A binder for this site on Siphonobacter dihydrofolate reductase must recognize a surface made mostly of loops, where nonpolar side chains lie among charged groups and exposed backbone. The chemical problem is to cover the nonpolar patches while leaving their polar neighbors either water or a suitable partner.

Target sequence: MKITLVAAMDEHRLIGNHGILPWPFLPNDHAHVERLIAGKKTIMGRKSYDTPDRIWSKAGNIVVTSQPNYQVDPGFLVMNSIDEALDYYKNEEEVMVLGGAQIYSETLPKAHVLELTLIHGQFKGDAYFPEFSTDVFELIHRQDHPQDDKHSVAYSFLTYQRR

The starting design is an 84-residue helical minibinder: SRERRRVEGAFALLGRRLRSPAQREAAEILLEKVQENGQPRRVLQWVSDPDKQMILIPFFMYYGLSEAQARELFEELKAAVEAQ

All structures and outcomes here are computed from a structural model, so they are plausible but have not been checked by measurement.

## Candidate 1: P58G

P58G, in the binder's fourth helix, is expected to help greatly. Proline rests against target I20, which glycine only grazes. Elsewhere, binder Y62 gains a backbone hydrogen bond with target F25 and binder W46 settles against target D50, while binder R42 loses its salt bridge to target D73. Removing the rigid ring may let the helix seat better. G58 enters the working design.

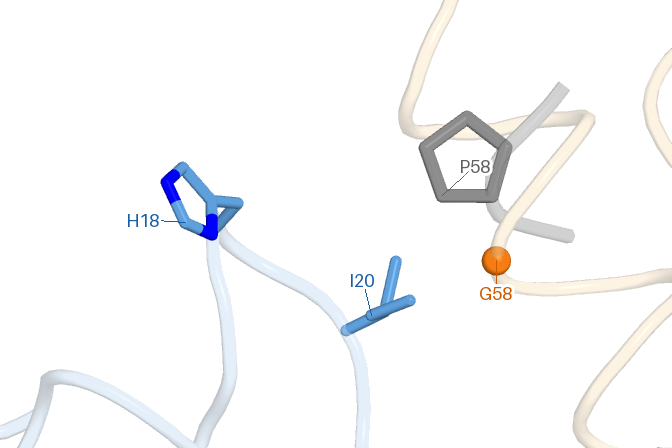
P58G near target H18 and I20, with the old side chain gray, the new orange and target residues blue. Only one of the repeated predictions is pictured each time, with dashes for its possible hydrogen bonds; the discussion ignores those that don't recur across predictions.

## Candidate 2: L56F

Predicted binding is sharply reduced by L56F, also in helix 4. Leucine brushes target P52, whereas phenylalanine finds no lasting partner. Binder M54 now meets target H18, and binder K52 approaches the similarly charged target R46, suggesting that the larger ring shifts the binder unfavorably. Leucine stays.

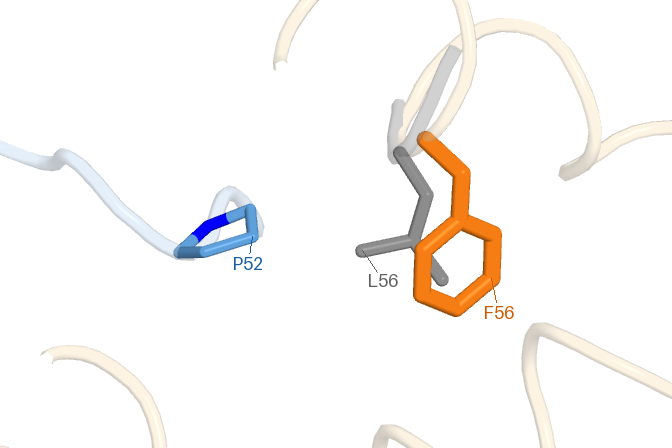
L56F beside target P52.

## Candidate 3: L30T

In helix 2, L30T is predicted to be very damaging. Leucine lies against target P52, but threonine makes no stable contact. The shorter, more polar side chain probably cannot cover the proline ring, and the working design keeps leucine.

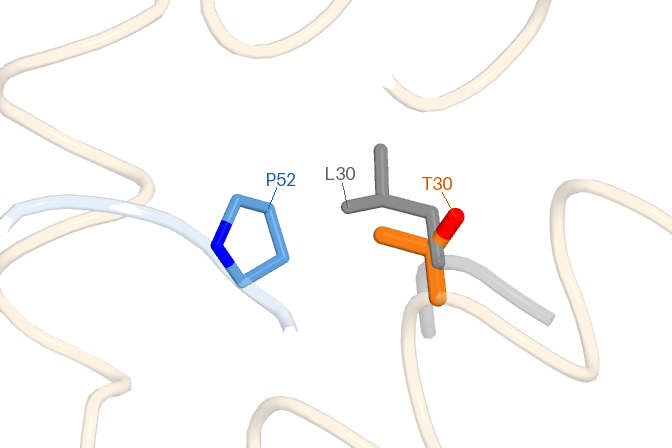
L30T with target P52.

## Candidate 4: K52Y

The loop substitution K52Y is expected to hurt and is not kept. Tyrosine leans on target D50, where lysine forms a salt bridge, and binder R42 loses hydrogen bonds to target Y49 and the backbone of target Q71. Packing against a carboxylate seems a poor exchange for pairing with its charge.

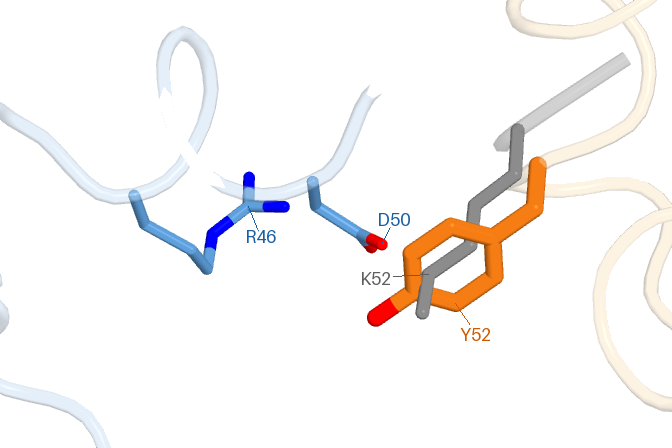
K52Y near target R46 and D50.

## Candidate 5: R42N

R42N, in helix 3, leaves predicted binding essentially unchanged. Arginine hydrogen-bonds to target Y49 and Q71 and pairs with target D50, but lies near the positive target R54. Asparagine merely skims target D50 and D73. Lost bonds and relieved repulsion may roughly cancel. Arginine remains.

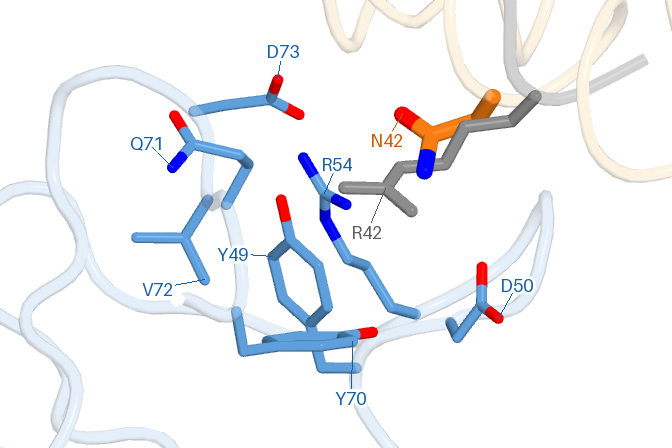
R42N among target Y49, D50, R54, Q71 and D73.

## Candidate 6: F59N

F59N, in helix 4, is expected to hurt severely. Phenylalanine covers target P52 and D53. With asparagine, the model gives no reliable placement, so new contacts cannot be described. The ring plausibly helps anchor the binder, and it is retained.

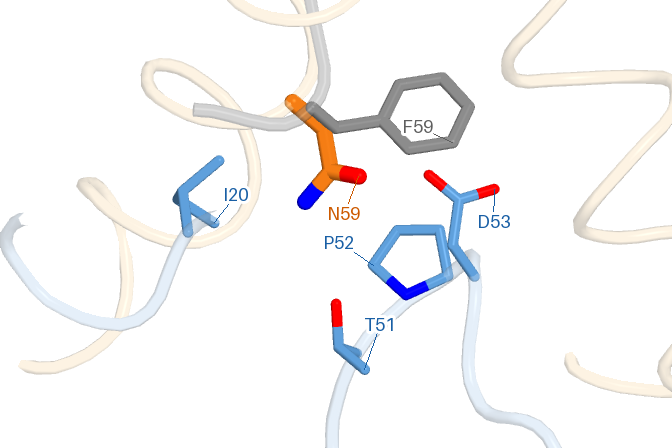
F59N with target I20, T51, P52 and D53.

## Candidate 7: Y62F

Further along helix 4, Y62F is predicted to be tolerated. Either ring contacts target L21, W23, P24 and F25, and the backbone hydrogen bond to F25 persists. The hydroxyl appears to contribute little. The working design is unaltered.

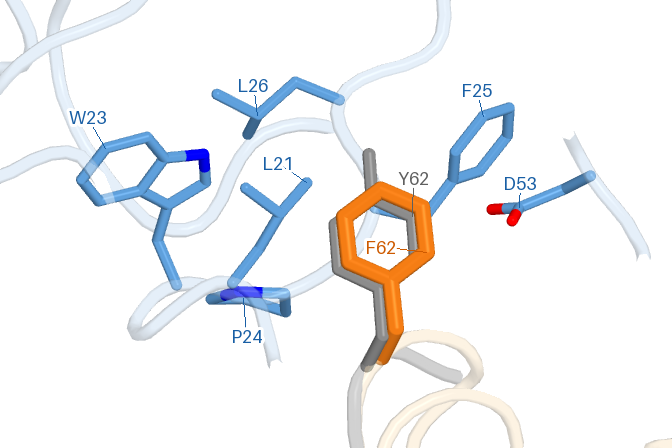
Y62F beside target L21, W23, P24 and F25.

## Candidate 8: Y62R

With Y62R, predicted binding is improved. Arginine gives up target P24 but preserves the contacts with target L21 and F25. It also reaches target I20, hydrogen-bonds to the backbone of target W23 and forms a salt bridge with target D53. Binder R42 regains target D73. A flexible side chain with a polar tip may suit this mixed surface better than a ring. R62 is carried forward.

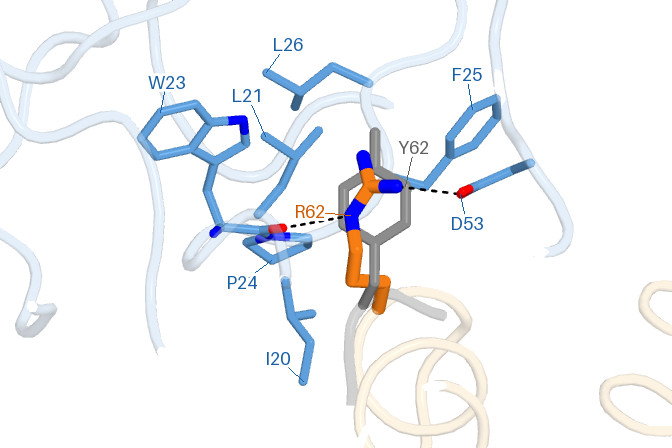
Y62R among target I20, L21, W23, F25 and D53.

## Candidate 9: W46Q

W46Q, in helix 3, greatly reduces predicted binding. Tryptophan hydrogen-bonds to target D50 while lying across target T51 and P52. Glutamine bonds to the D50 backbone but supplies none of that packing. Binder Q39 and K52 also lose polar contacts, and binder I55 slips from target P52 to D50. The indole apparently organizes its surroundings, and it stays.

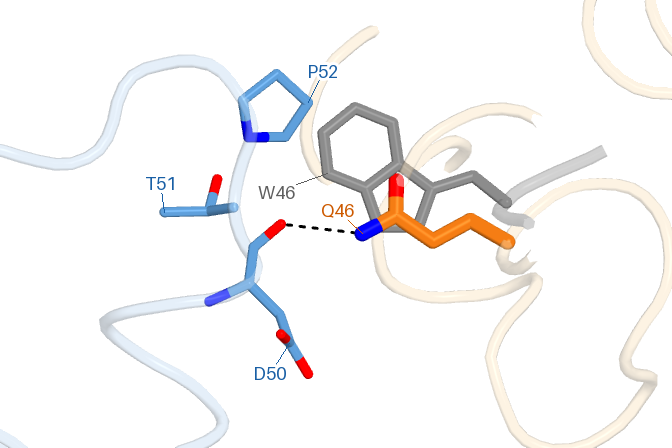
W46Q with target D50, T51 and P52.

## Candidate 10: R62D

The charge reversal R62D is predicted to be highly damaging. Arginine's contacts disappear, and aspartate places a negative charge near target D53. Binder R42 also loses its salt bridges to target D50 and D73. Repulsion between carboxylates is a likely cause, and the substitution is discarded.

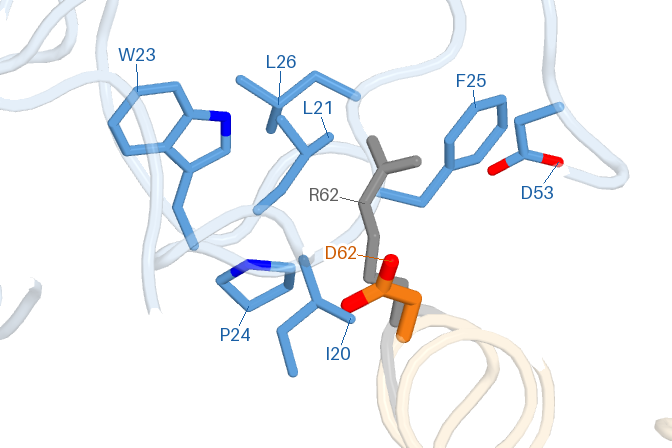
R62D near target L21, W23, F25 and D53.

## Candidate 11: R62Q

Predicted binding holds about level with R62Q. Glutamine keeps the packing with target I20 and L21 and both hydrogen bonds to the target backbone, but loses the target F25 packing and D53 salt bridge. Binder R41 gains a salt bridge to target D73. Positive charge at position 62 seems dispensable, though the working design retains it.

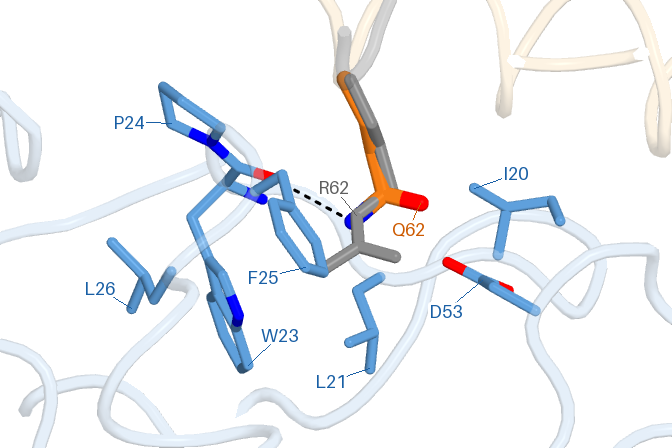
R62Q beside target I20, L21, W23, F25 and D53.

## Candidate 12: R62N

R62N is likewise predicted to be tolerated, and is not adopted. Of arginine's contacts, only the backbone bond with target F25 survives, while binder K33 picks up target D53. Contacts alone do not explain why so little suffices. The contrast with the similarly sized aspartate points to negative charge as that residue's liability.

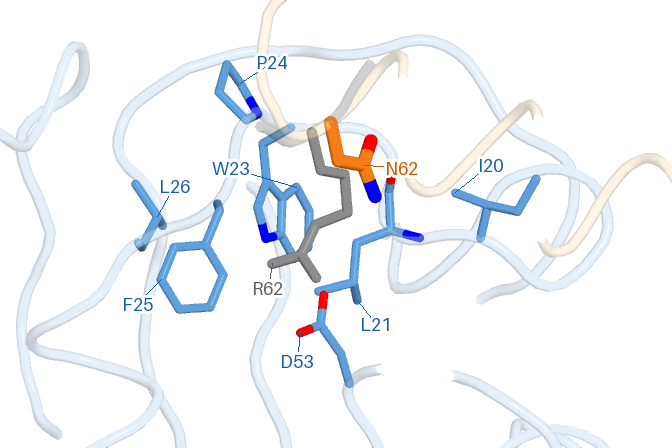
R62N with target L21, W23, F25 and D53.

## Candidate 13: Y63R

At the next position in helix 4, Y63R is predicted to be advantageous. Arginine rests on target F25 as tyrosine does and adds a salt bridge to target D53. Binder K33 also pairs with that aspartate. These attractions seem to outweigh the packing lost between binder I55 and target P52, and between binder R62 and target I20. R63 joins the working design.

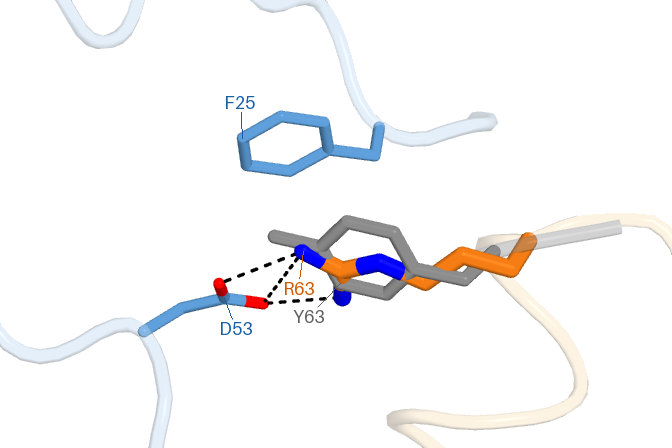
Y63R beside target F25 and D53.

## Candidate 14: R42Q

R42Q is expected to help and is kept. Glutamine preserves the hydrogen bond to target Y49, replaces the target D73 salt bridge with a hydrogen bond, and removes a positive charge near target R54. Binder K33 also gains contact with target P52. Glutamine may relieve repulsion while reaching partners that asparagine, tried in an earlier design, is too short to hold.

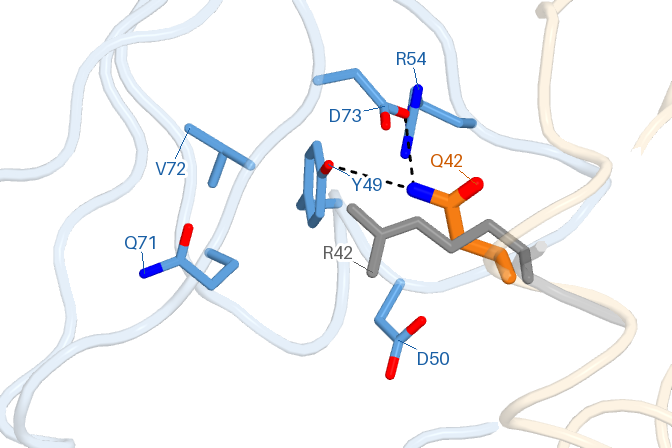
R42Q among target Y49, D50, R54 and D73.

## Candidate 15: E36D

E36D, in helix 2, leaves predicted binding much as it is. Both acids make only glancing contact with target W56, so length probably matters little here. Glutamate remains.

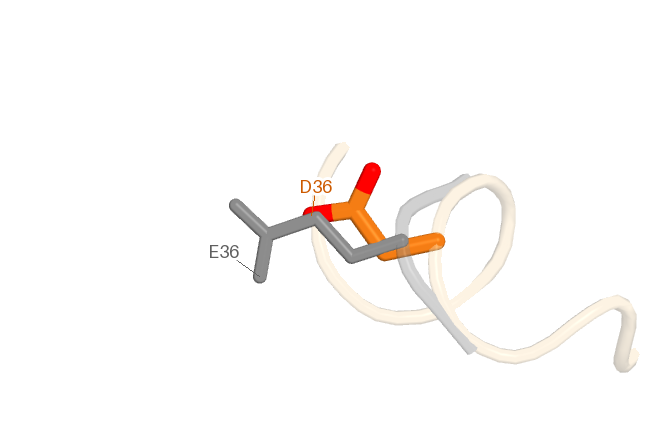
E36D, with no target residue near enough to be drawn.

## Candidate 16: W46Y

W46Y is expected to hurt substantially. Tyrosine maintains the hydrogen bond to target D50 and packing with target D50 and P52, losing only target T51. That difference looks modest for so large an effect, but together with the glutamine result it suggests that the indole's full breadth matters. Tryptophan is retained.

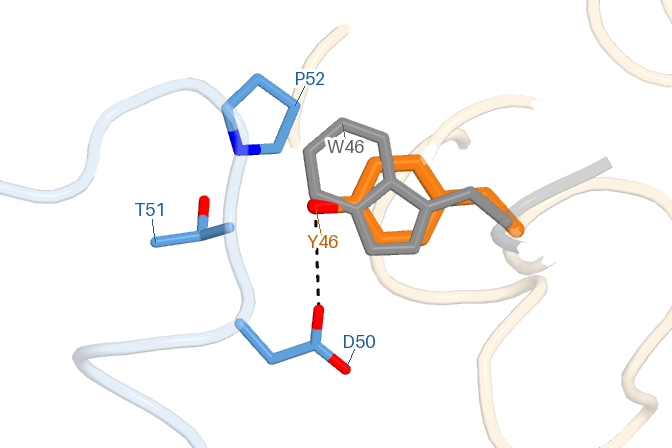
W46Y with target D50, T51 and P52.

## Candidate 17: Q39N

In helix 3, Q39N is predicted to be tolerated. Glutamine bonds to the backbone of target T51 and lies against target R54, whereas asparagine only grazes target R54 and D73. Neighbors may compensate: binder N37 meets target R54, and binder Q42 moves its hydrogen bonding from target Y49 and D73 to D50. Q39 stays.

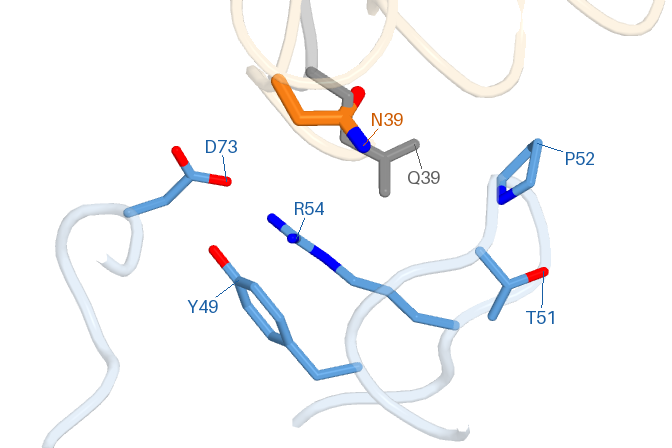
Q39N near target Y49, T51, P52, R54 and D73.

## What the site asks of a binder

The best design carries R42Q/P58G/Y62R/Y63R. Its predicted binding is greatly improved over the start, and its interface is modelled with confidence.

Final sequence: SRERRRVEGAFALLGRRLRSPAQREAAEILLEKVQENGQPRQVLQWVSDPDKQMILIGFFMRRGLSEAQARELFEELKAAVEAQ

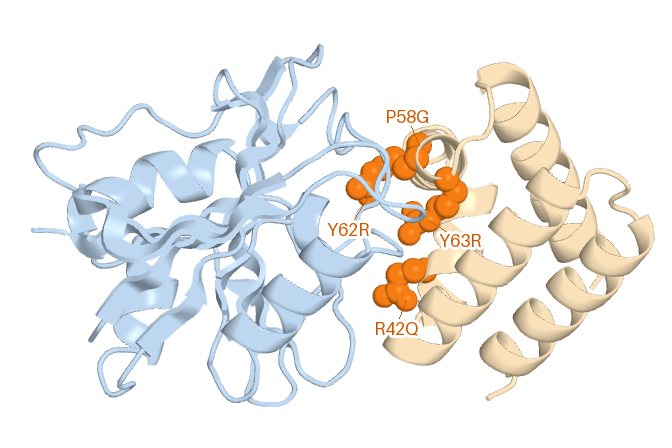
The final complex, with the target pale blue, the binder pale orange and side chains that differ from the start as orange spheres.

The predictions favor a nonpolar enclosure around target P52, built from binder L30, W46 and F59. The smaller or more polar replacements tried at these positions are all expected to hurt badly, even tyrosine for tryptophan. Nearby, glycine is strongly preferred to proline at binder position 58, and leucine to phenylalanine at 56.

Around this core, the predictions favor partners for the target's aspartates: binder K52 for target D50, and binder R63 for target D53. Binder position 62 suits arginine or a neutral amide, and aspartate should be avoided there. At binder position 42, where target R54 lies close to the acids, the preference is for glutamine, uncharged yet long enough to make hydrogen bonds. Binder positions 36 and 39 are less demanding, and each accepts a side chain one carbon shorter.